The target is a phage protein from Enterobacterales.

Target sequence: MSDIYNHLVRNNFSTMSTEEIKDLRKHSDGAHSAVMAAMSAMGELAFWSADNENYADCQARDDLRRIGEALMYLPRIAEALNDTAQHADFEIHHRERFPKW

Starting binder sequence: GEILEEIIEKVEEALKDLAPFLPYPDLKEFSEALSEFVEEMLKRMESYPEADKERMLKPLKKLADALKVLAESAIELIQ

Here is the predicted structure of the unmutated complex.
């Protein structure tokens, strides 16, 4: 069974116009940045929660499980989105060097 | 308040936009874990001193905004 990377990554653009590929690059790059920002935000929330004297041990245990489950997948999602943006970027540059007449 | 309601709305919308990917168990578990994390954090914050709320509202908004962008972009990337 393939993981989430294989369901998100794109490396075949044969049915897409150059403008469609540019849109894909833009959205892949934006989504990759969003995943990185989400991981940073989760770290900030975990840090300030642990610094809070009213944060109960059972709440900390539950939040660790939730954060852990998200971190099982988020880096793989980010990897797929970044790879897609790189593949799209390469294809765009190839098409722009060798345009159809 | 208004900010908390906006965060809840963004998370709910992101989960709806991710629904077409939910045949993949990994994605379902990821979105459920993040939803639970945000929801439980928001419940706890209702009783926090104001200074503690202020420190956490900014990264919470950052997370909600990021999840919305992810849902909108990833769904458009997957046909």
């Amino acid at each position: 069974m393939s993981d989430i990377y294989n369901h998100l990554v794109r490396n075949n653009f044969s049915t897409m116009s150059t403008e469609e590929i540019k849109d894909l690059r833009k959205h892949s790059d934006g989504a990759h940045s969003a995943v990185m920002a989400a991981m940073s935000a989760m770290g900030e929330l975990a840090f300030w929660s642990a610094d809070n004297e009213n944060y109960a041990d059972c709440q900390a245990r539950d939040d660790l499980r939730r954060i852990g489950e998200a971190l099982m997948y988020l880096p793989r999602i980010a990897e797929a989105l970044n790879d897609t943006a790189q593949h799209a970027d390469f294809e765009i540059h190839h098409r722009e060097r060798f345009p159809k007449w | 308040g208004e900010i908390l309601e906006e965060i809840i709305e963004k998370v709910e919308e992101a989960l709806k936009d991710l629904a077409p990917f939910l045949p993949y168990p990994d994605l379902k578990e990821f979105s459920e874990a993040l939803s639970e994390f945000v929801e439980e954090m928001l419940k706890r914050m209702e009783s926090y001193p104001e200074a503690d709320k202020e420190r956490m509202l900014k990264p919470l908004k950052k997370l909600a905004d990021a999840l919305k962008v992810l849902a909108e972009s990833a769904i458009e990337l997957i046909q």

Every structure and outcome here reflects how a computer model sees the interface, and none is a laboratory measurement.

## Candidate 1

Problem: What happens when the binder takes Glu36 to Asp and Phe37 to Arg in helix 2, with Arg55 to Gly in helix 3?

Solution: The predicted loss is large, and the binder cannot be placed reliably. In the starting design, Glu36 forms salt bridges with target Arg65 and Arg66, Phe37 nestles among target Leu45, Asp63, Arg66 and Ile67, and Arg55 meets target Trp48 and Asp51. Putting a charge in a partly hydrophobic site could be costly, as could a shorter acid or a helix-loosening glycine. The starting design remains the parent.

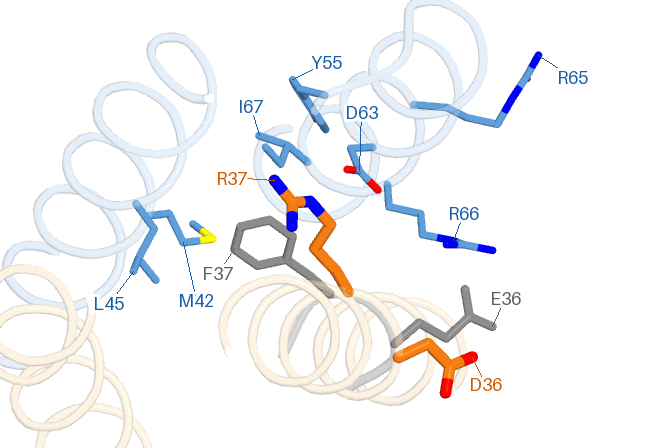
Phe37 to Arg and Glu36 to Asp near target Leu45, Arg65, Arg66 and Ile67, with old side chains gray, new ones orange and target residues blue. Only one of the repeated predictions is pictured each time, with dashes for its possible hydrogen bonds; the text counts only contacts that most of the models share.

## Candidate 2

Problem: How does Ala74 to Leu, late in binder helix 3, affect the design?

Solution: It is predicted to be helpful. Alanine makes no consistent contact, whereas leucine reaches target Leu8. This added hydrophobic contact probably outweighs binder Ser73 losing touch with target His27. The candidate becomes the parent.

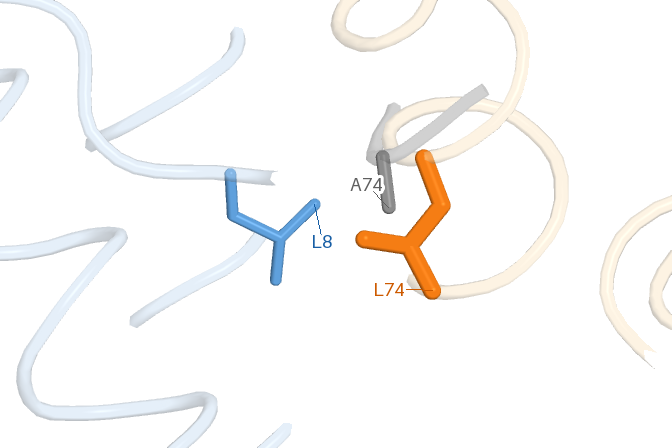
Ala74 to Leu beside target Leu8.

## Candidate 3

Problem: What does Leu77 to Ile do near the end of the same helix?

Solution: It is predicted to be harmless, with no clear gain. Isoleucine keeps leucine's contact with target Leu24, adds target His27 and Ser28, and makes a backbone hydrogen bond to target Arg10. These extra contacts do not show in the outcome, and the parent stays.

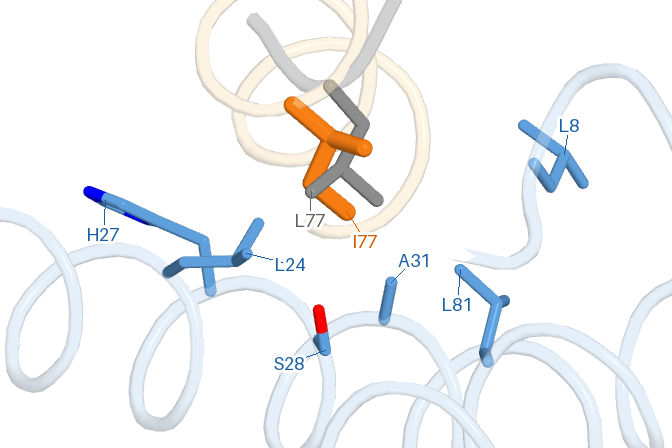
Leu77 to Ile with target Leu24, His27 and Ser28.

## Candidate 4

Problem: How does the binder fare with Glu29 to Gln, Arg44 to Lys and Lys62 to Asn?

Solution: The set is expected to reduce affinity sharply. Gln29 gains a hydrogen bond to target Tyr73, but Lys44 loses arginine's contact with target Tyr55 and its salt bridge to target Asp63. Asn62 only grazes target Ala41, giving up lysine's hydrogen bond to target Ser40 and salt bridge to target Glu44. That loss of reach and charge is a plausible cause, though it is not tested alone. The parent is kept.

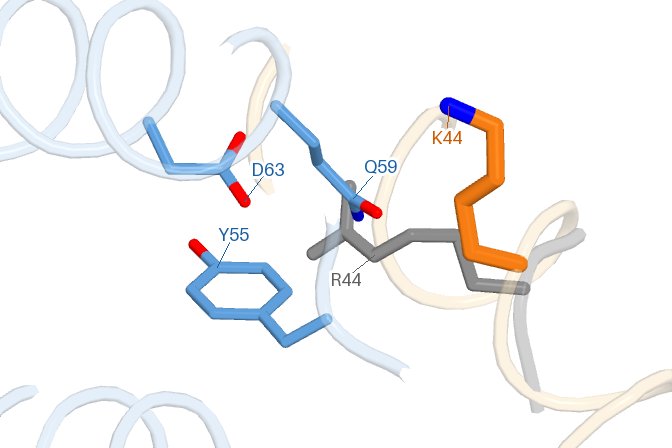
Arg44 to Lys near target Tyr55, Gln59 and Asp63.

## Candidate 5

Problem: What follows from Arg44 to Gln alone, in binder helix 2?

Solution: The computed effect is neutral. Glutamine gives up the salt bridge to target Asp63, but hydrogen-bonds to target Gln59 and removes a positive charge near target Arg66. Binder Met41 takes over the contact with target Tyr55. These changes seem to balance, so the salt bridge looks dispensable in this parent, which stays.

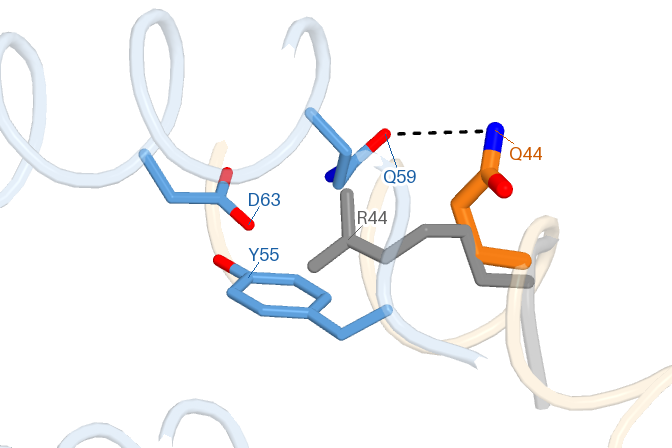
Arg44 to Gln with target Tyr55, Gln59 and Asp63.

## Candidate 6

Problem: What is the effect of Phe30 to Tyr, Glu40 to Gln and Arg55 to Lys together?

Solution: They are computed to be unfavorable. Binder Gln40 and Lys55 preserve the old contacts. Tyr30, however, leaves target Ala70 and Leu74 for Met72, while staying against target Tyr73, and binder Leu63 loses target Met42. The added hydroxyl may suit this nonpolar patch poorly. None of the mutations is retained.

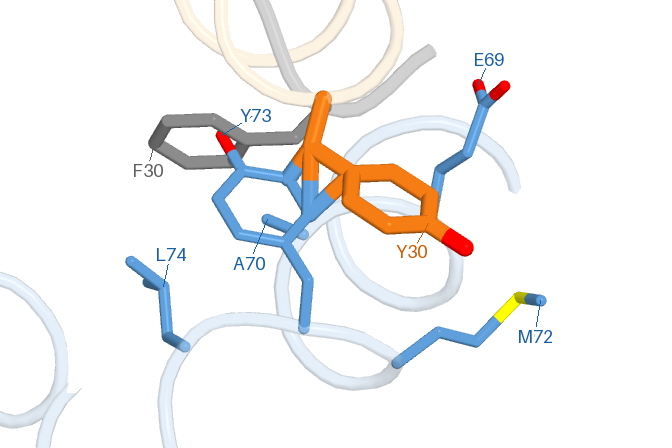
Phe30 to Tyr among target Ala70, Met72, Tyr73 and Leu74.

## Candidate 7

Problem: What do Pro25 to Tyr and Arg44 to Thr in helix 2, plus Pro59 to Phe in helix 3, do?

Solution: They are predicted to be very harmful, leaving no trustworthy bound arrangement. In the parent, Pro25 only brushes target Ser2, while Pro59 sits against target Glu44 and Leu45, where a bulky ring might not fit. Threonine is also too short to copy Arg44's contacts. The cause is unresolved, and the parent stays.

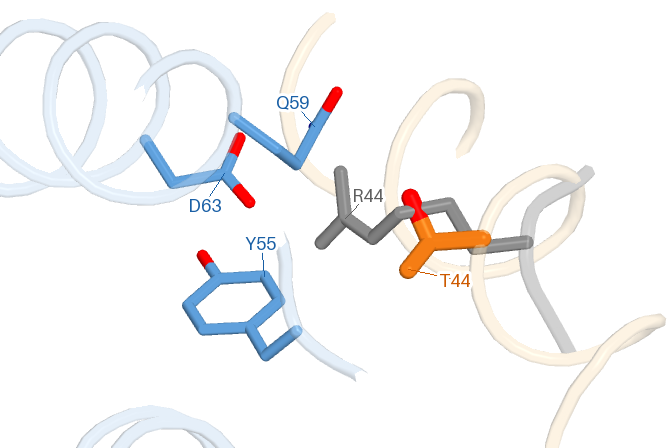
Arg44 to Thr near target Tyr55, Gln59 and Asp63.

## Candidate 8

Problem: How do Leu4 to Val in helix 1, and Val69 to Lys and Ser73 to Glu in helix 3, change the design?

Solution: Together they give a predicted gain. Binder position 4 stays away from the interface. Lys69 keeps valine's contact with target Ala34 and extends to target Gly30. Glu73 keeps serine's contact with target Ala31, adds Gly30 and hydrogen-bonds to target His27. Longer side chains may cover this stretch of small residues better, although no single mutation can be credited. All three enter the new parent.

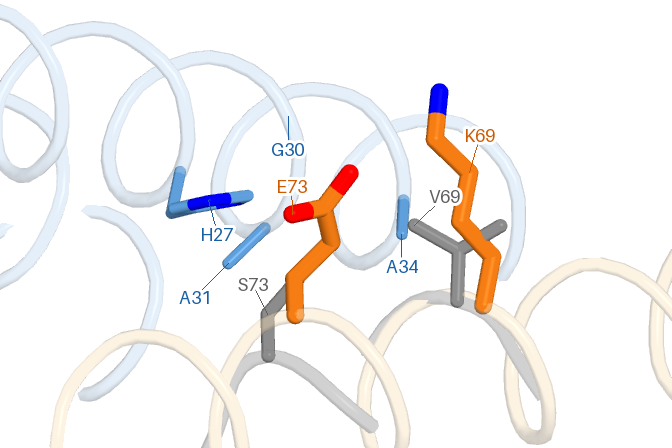
Ser73 to Glu and Val69 to Lys along target His27, Gly30, Ala31 and Ala34.

## Candidate 9

Problem: What comes of Glu29 to Tyr, Phe30 to His and Glu73 to Phe?

Solution: This combination is computed to be strongly unfavorable. Tyr29 gains a hydrogen bond to target Glu69, but His30 loses target Ala70 and Leu74. Phe73 still touches target His27 without hydrogen-bonding to it, and binder Lys69 loses target Gly30 and Ala34. A more polar ring at 30 and a nonpolar one at 73 may each mismatch their surroundings. The parent is unchanged.

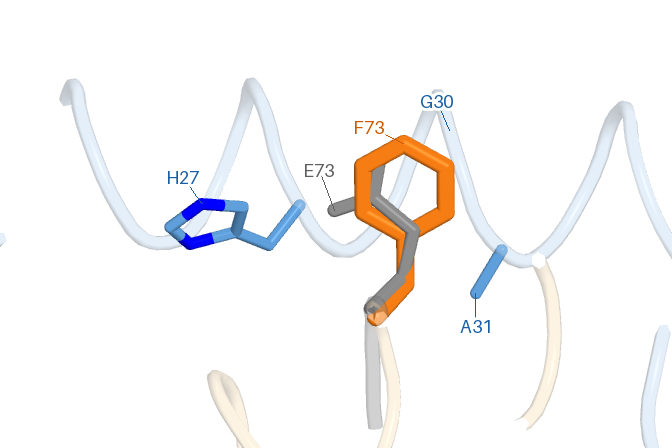
Glu73 to Phe beside target His27, Gly30 and Ala31.

## Candidate 10

Problem: How does Phe37 to Pro, in the middle of binder helix 2, turn out?

Solution: A large predicted loss results. Proline still touches target Arg66 and Ile67 but no longer reaches Leu45 or Asp63. It fills less space and lacks the backbone NH that a helix uses for hydrogen bonding, so it probably disturbs both the fit and the helix. The parent keeps Phe37.

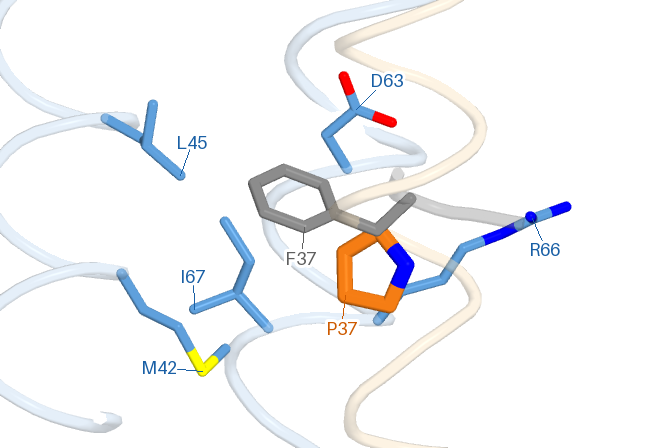
Phe37 to Pro with target Leu45, Asp63, Arg66 and Ile67.

## Candidate 11

Problem: What about Ser47 to Thr, Tyr48 to Phe and Met56 to Ile, in and around the loop between binder helices 2 and 3?

Solution: Predicted affinity is essentially unchanged. Thr47 adds a backbone hydrogen bond to target Asn54, and Phe48 adds contact with target Tyr55. Ile56 loses target Ser49 but holds on to Leu45 and Trp48. The region appears to tolerate similar side chains, and the parent stays.

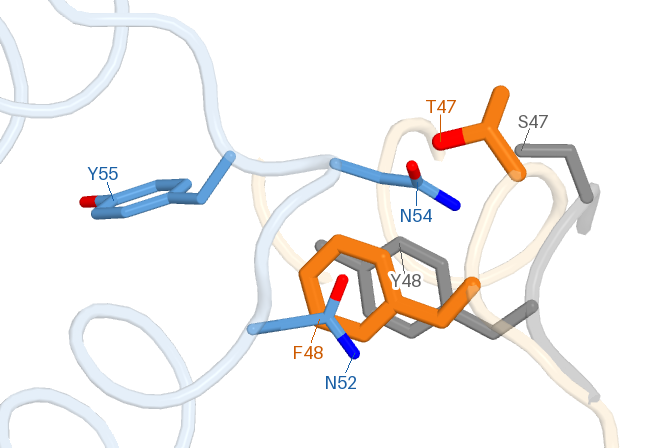
Tyr48 to Phe and Ser47 to Thr near target Asn52, Asn54 and Tyr55.

## Candidate 12

Problem: How does the binder respond to Phe37 to Leu, Met56 to Ala and Leu67 to Ile?

Solution: The set is predicted to be harmless. Leu37 keeps target Asp63, Arg66 and Ile67, and Ala56 keeps target Trp48. Both lose target Leu45, but binder Met41 now touches it, perhaps compensating. Position 67 hardly meets the target either way. A helix-friendly hydrophobic residue thus seems adequate at 37, even without a ring. The parent is retained.

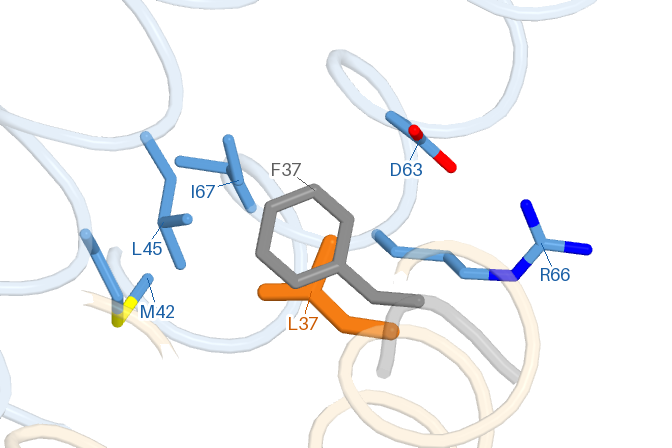
Phe37 to Leu among target Leu45, Asp63, Arg66 and Ile67.

## Candidate 13

Problem: What results from Leu22 to Ser in a binder loop, along with Phe30 to Leu and Leu77 to Ala?

Solution: The computed outcome is about even. Ser22 drops a faint contact with target Ile4. Ala77 keeps target His27 but loses Leu24 and Ser28. Leu30 loses target Tyr73 yet retains Ala70 and Leu74, which tyrosine and histidine both gave up. Nonpolar contact with that pair may matter more than aromaticity. The parent stays.

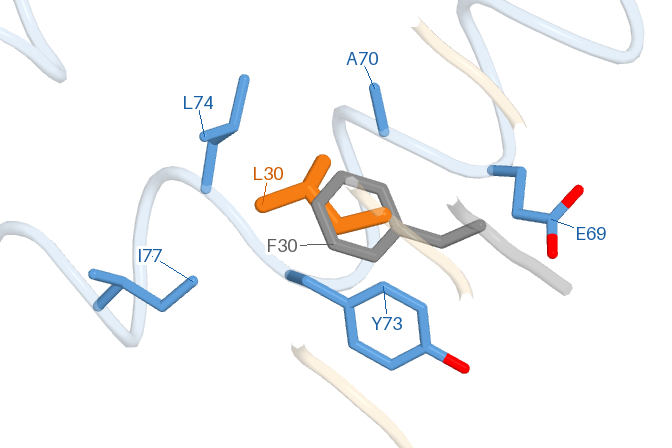
Phe30 to Leu with target Ala70, Tyr73 and Leu74.

## Candidate 14

Problem: How do Pro23 to Asp, Arg44 to Asn and Pro59 to Ala fare together?

Solution: They are expected to reduce affinity. Asp23 abandons proline's contacts with target Ile4 and His7. Asn44 loses the salt bridge and scarcely reaches target Gln59, to which the longer glutamine could hydrogen-bond. Ala59 preserves contact with target Glu44 and Leu45, so the other two mutations are likelier causes. None is carried forward.

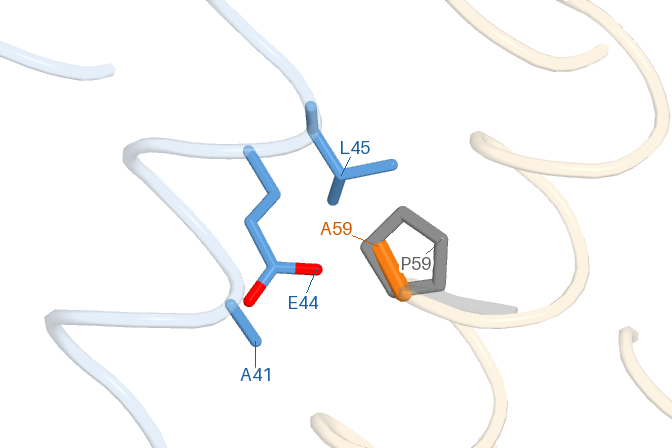
Pro59 to Ala beside target Ala41, Glu44 and Leu45.

## Candidate 15

Problem: What happens with Tyr24 to Glu and Glu29 to Gln in helix 2, and Arg55 to Asn in helix 3?

Solution: The trio is expected to enhance affinity. Position 24 has no lasting target contact before or after, and Asn55 stays against target Trp48. Gln29 replaces an acid near target Glu69 with a neutral amide that hydrogen-bonds to target Tyr73, and binder Asp26 now bonds to that tyrosine too. This may explain the gain, though Gln29 is not isolated and also appeared in candidate 4, a large predicted loss. All three mutations pass to the new parent.

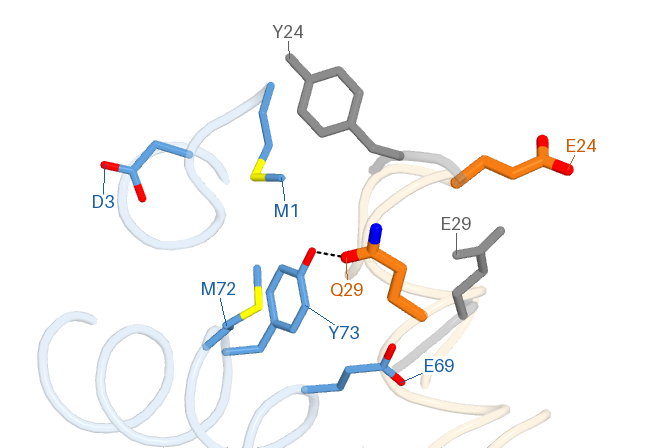
Glu29 to Gln and Tyr24 to Glu with target Met1, Asp3, Glu69 and Tyr73.

## Candidate 16

Problem: What is the result of Pro23 to Lys, Glu40 to Tyr and Leu60 to Val?

Solution: A steep loss is predicted. Tyr40 rests against target Arg66 and Val60 still meets target Leu45, but Lys23 loses target His7. Nearby, binder Leu22 loses target Ile4 and binder Asp26 loses its hydrogen bond to target Tyr73. Pro23 may help shape this loop, although the contacts do not fully explain so large a drop. The parent stands.

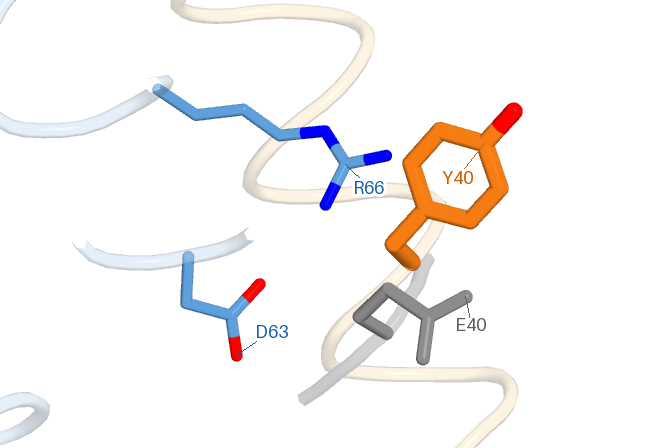
Glu40 to Tyr near target Asp63 and Arg66.

## Candidate 17

Problem: What do Leu63 to Val, Leu70 to Thr and Glu73 to Phe, all in binder helix 3, bring about?

Solution: They are predicted to be severely harmful, and no dependable complex emerges. In the parent, Leu63 covers target Ala38 and Met42, Leu70 covers target Ala31 and Val35, and Glu73 hydrogen-bonds to target His27. Shorter, branched replacements probably underfill this hydrophobic strip, and phenylalanine cannot supply the hydrogen bond. The parent is kept.

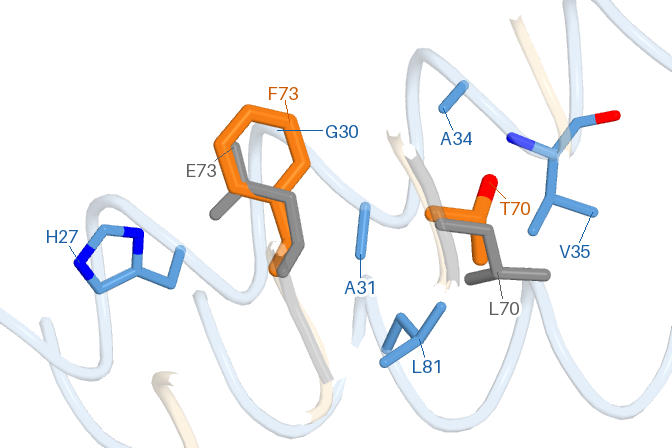
Glu73 to Phe and Leu70 to Thr along target His27, Ala31 and Val35.

## Candidate 18

Problem: How does the design fare with Arg44 to Gln, Leu60 to Lys and Glu73 to Gln?

Solution: The predicted loss is severe, with the binder's placement left uncertain. Gln44 alone was harmless in an earlier parent, which shifts suspicion to the others. Lys60 would put a charge where leucine meets target Leu45, and Gln73 removes the acid beside target His27. Arg44 now also hydrogen-bonds to target Ser49, however, so its loss could contribute. The parent stays.

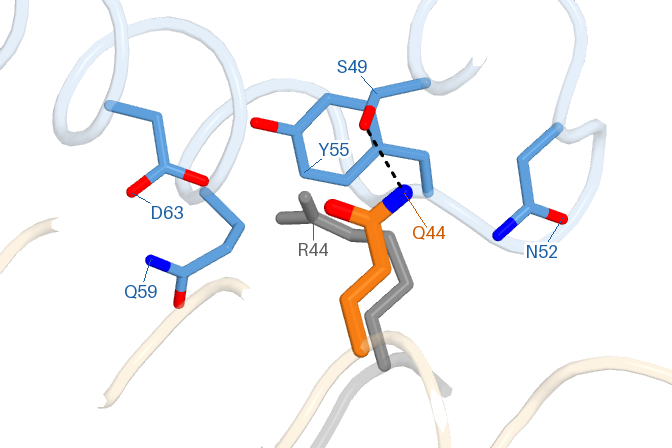
Arg44 to Gln with target Ser49, Tyr55, Gln59 and Asp63.

## Candidate 19

Problem: What follows from Asp26 to Thr and Glu36 to Asp in helix 2, with Glu76 to Trp in helix 3?

Solution: These mutations are computed to be unfavorable. Thr26 still touches target Tyr73 but loses the hydrogen bond, and the shorter Asp36 loses the salt bridge to target Arg66. Trp76 keeps target His27 and adds target Asp23, which apparently does not make up for the missing polar interactions. The parent is retained.

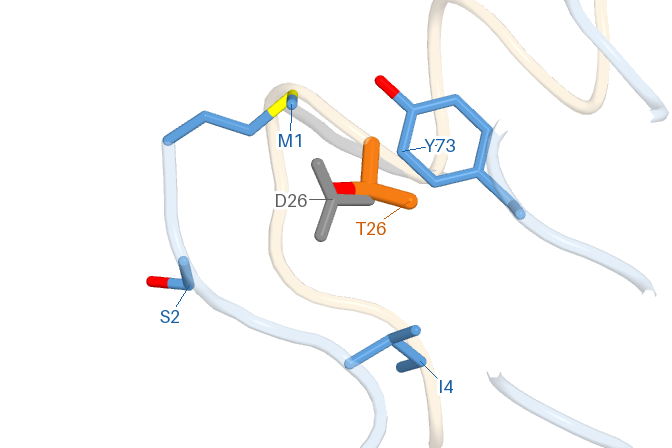
Asp26 to Thr near target Ser2, Ile4 and Tyr73.

## What the predictions favor

The best design overall is candidate 15, whose interface is confidently modelled and whose predicted gain over the start is large. It carries Leu4 to Val, Tyr24 to Glu, Glu29 to Gln, Arg55 to Asn, Val69 to Lys, Ser73 to Glu and Ala74 to Leu.

Final binder sequence: GEIVEEIIEKVEEALKDLAPFLPEPDLKQFSEALSEFVEEMLKRMESYPEADKENMLKPLKKLADALKKLAEELIELIQ

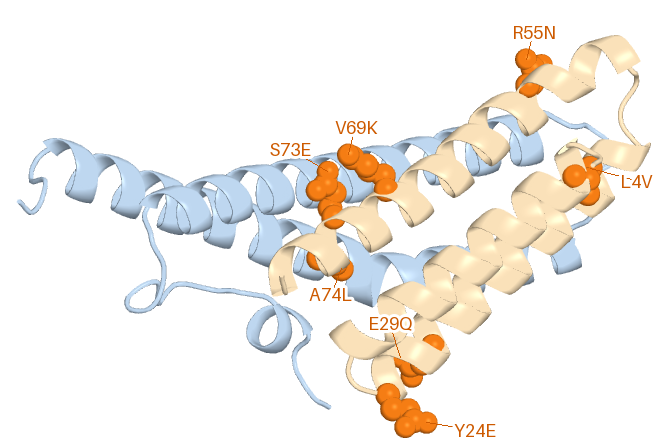
The whole final complex, with the target pale blue, the binder pale orange and side chains that differ from the start as orange spheres.

The predictions favor a hydrophobic face spanning binder helices 2 and 3. Phenylalanine or leucine suits binder position 30, by target Leu74, and position 37, by target Arg66 and Ile67. Leucines at 60, 63 and 70 follow the target strip from Leu45 to Ala31. Leucine at binder position 74 is the only isolated gain, though its contact with target Leu8 is not evident in the final model.

Around this face, the predictions favor polar side chains that reach a partner: binder Asp26 and Gln29 to target Tyr73, Glu36 to target Arg66, Lys62 to target Ser40 and Glu44, and Glu73 to target His27. Binder position 44 takes arginine or, in at least one setting, glutamine, while 56 and 77 tolerate smaller residues.

Avoid proline at binder position 37. On the weaker evidence of combined mutations, also avoid charged or polar groups in the hydrophobic face, shorter side chains at 36 and 62, and replacing binder Pro23 or Glu73.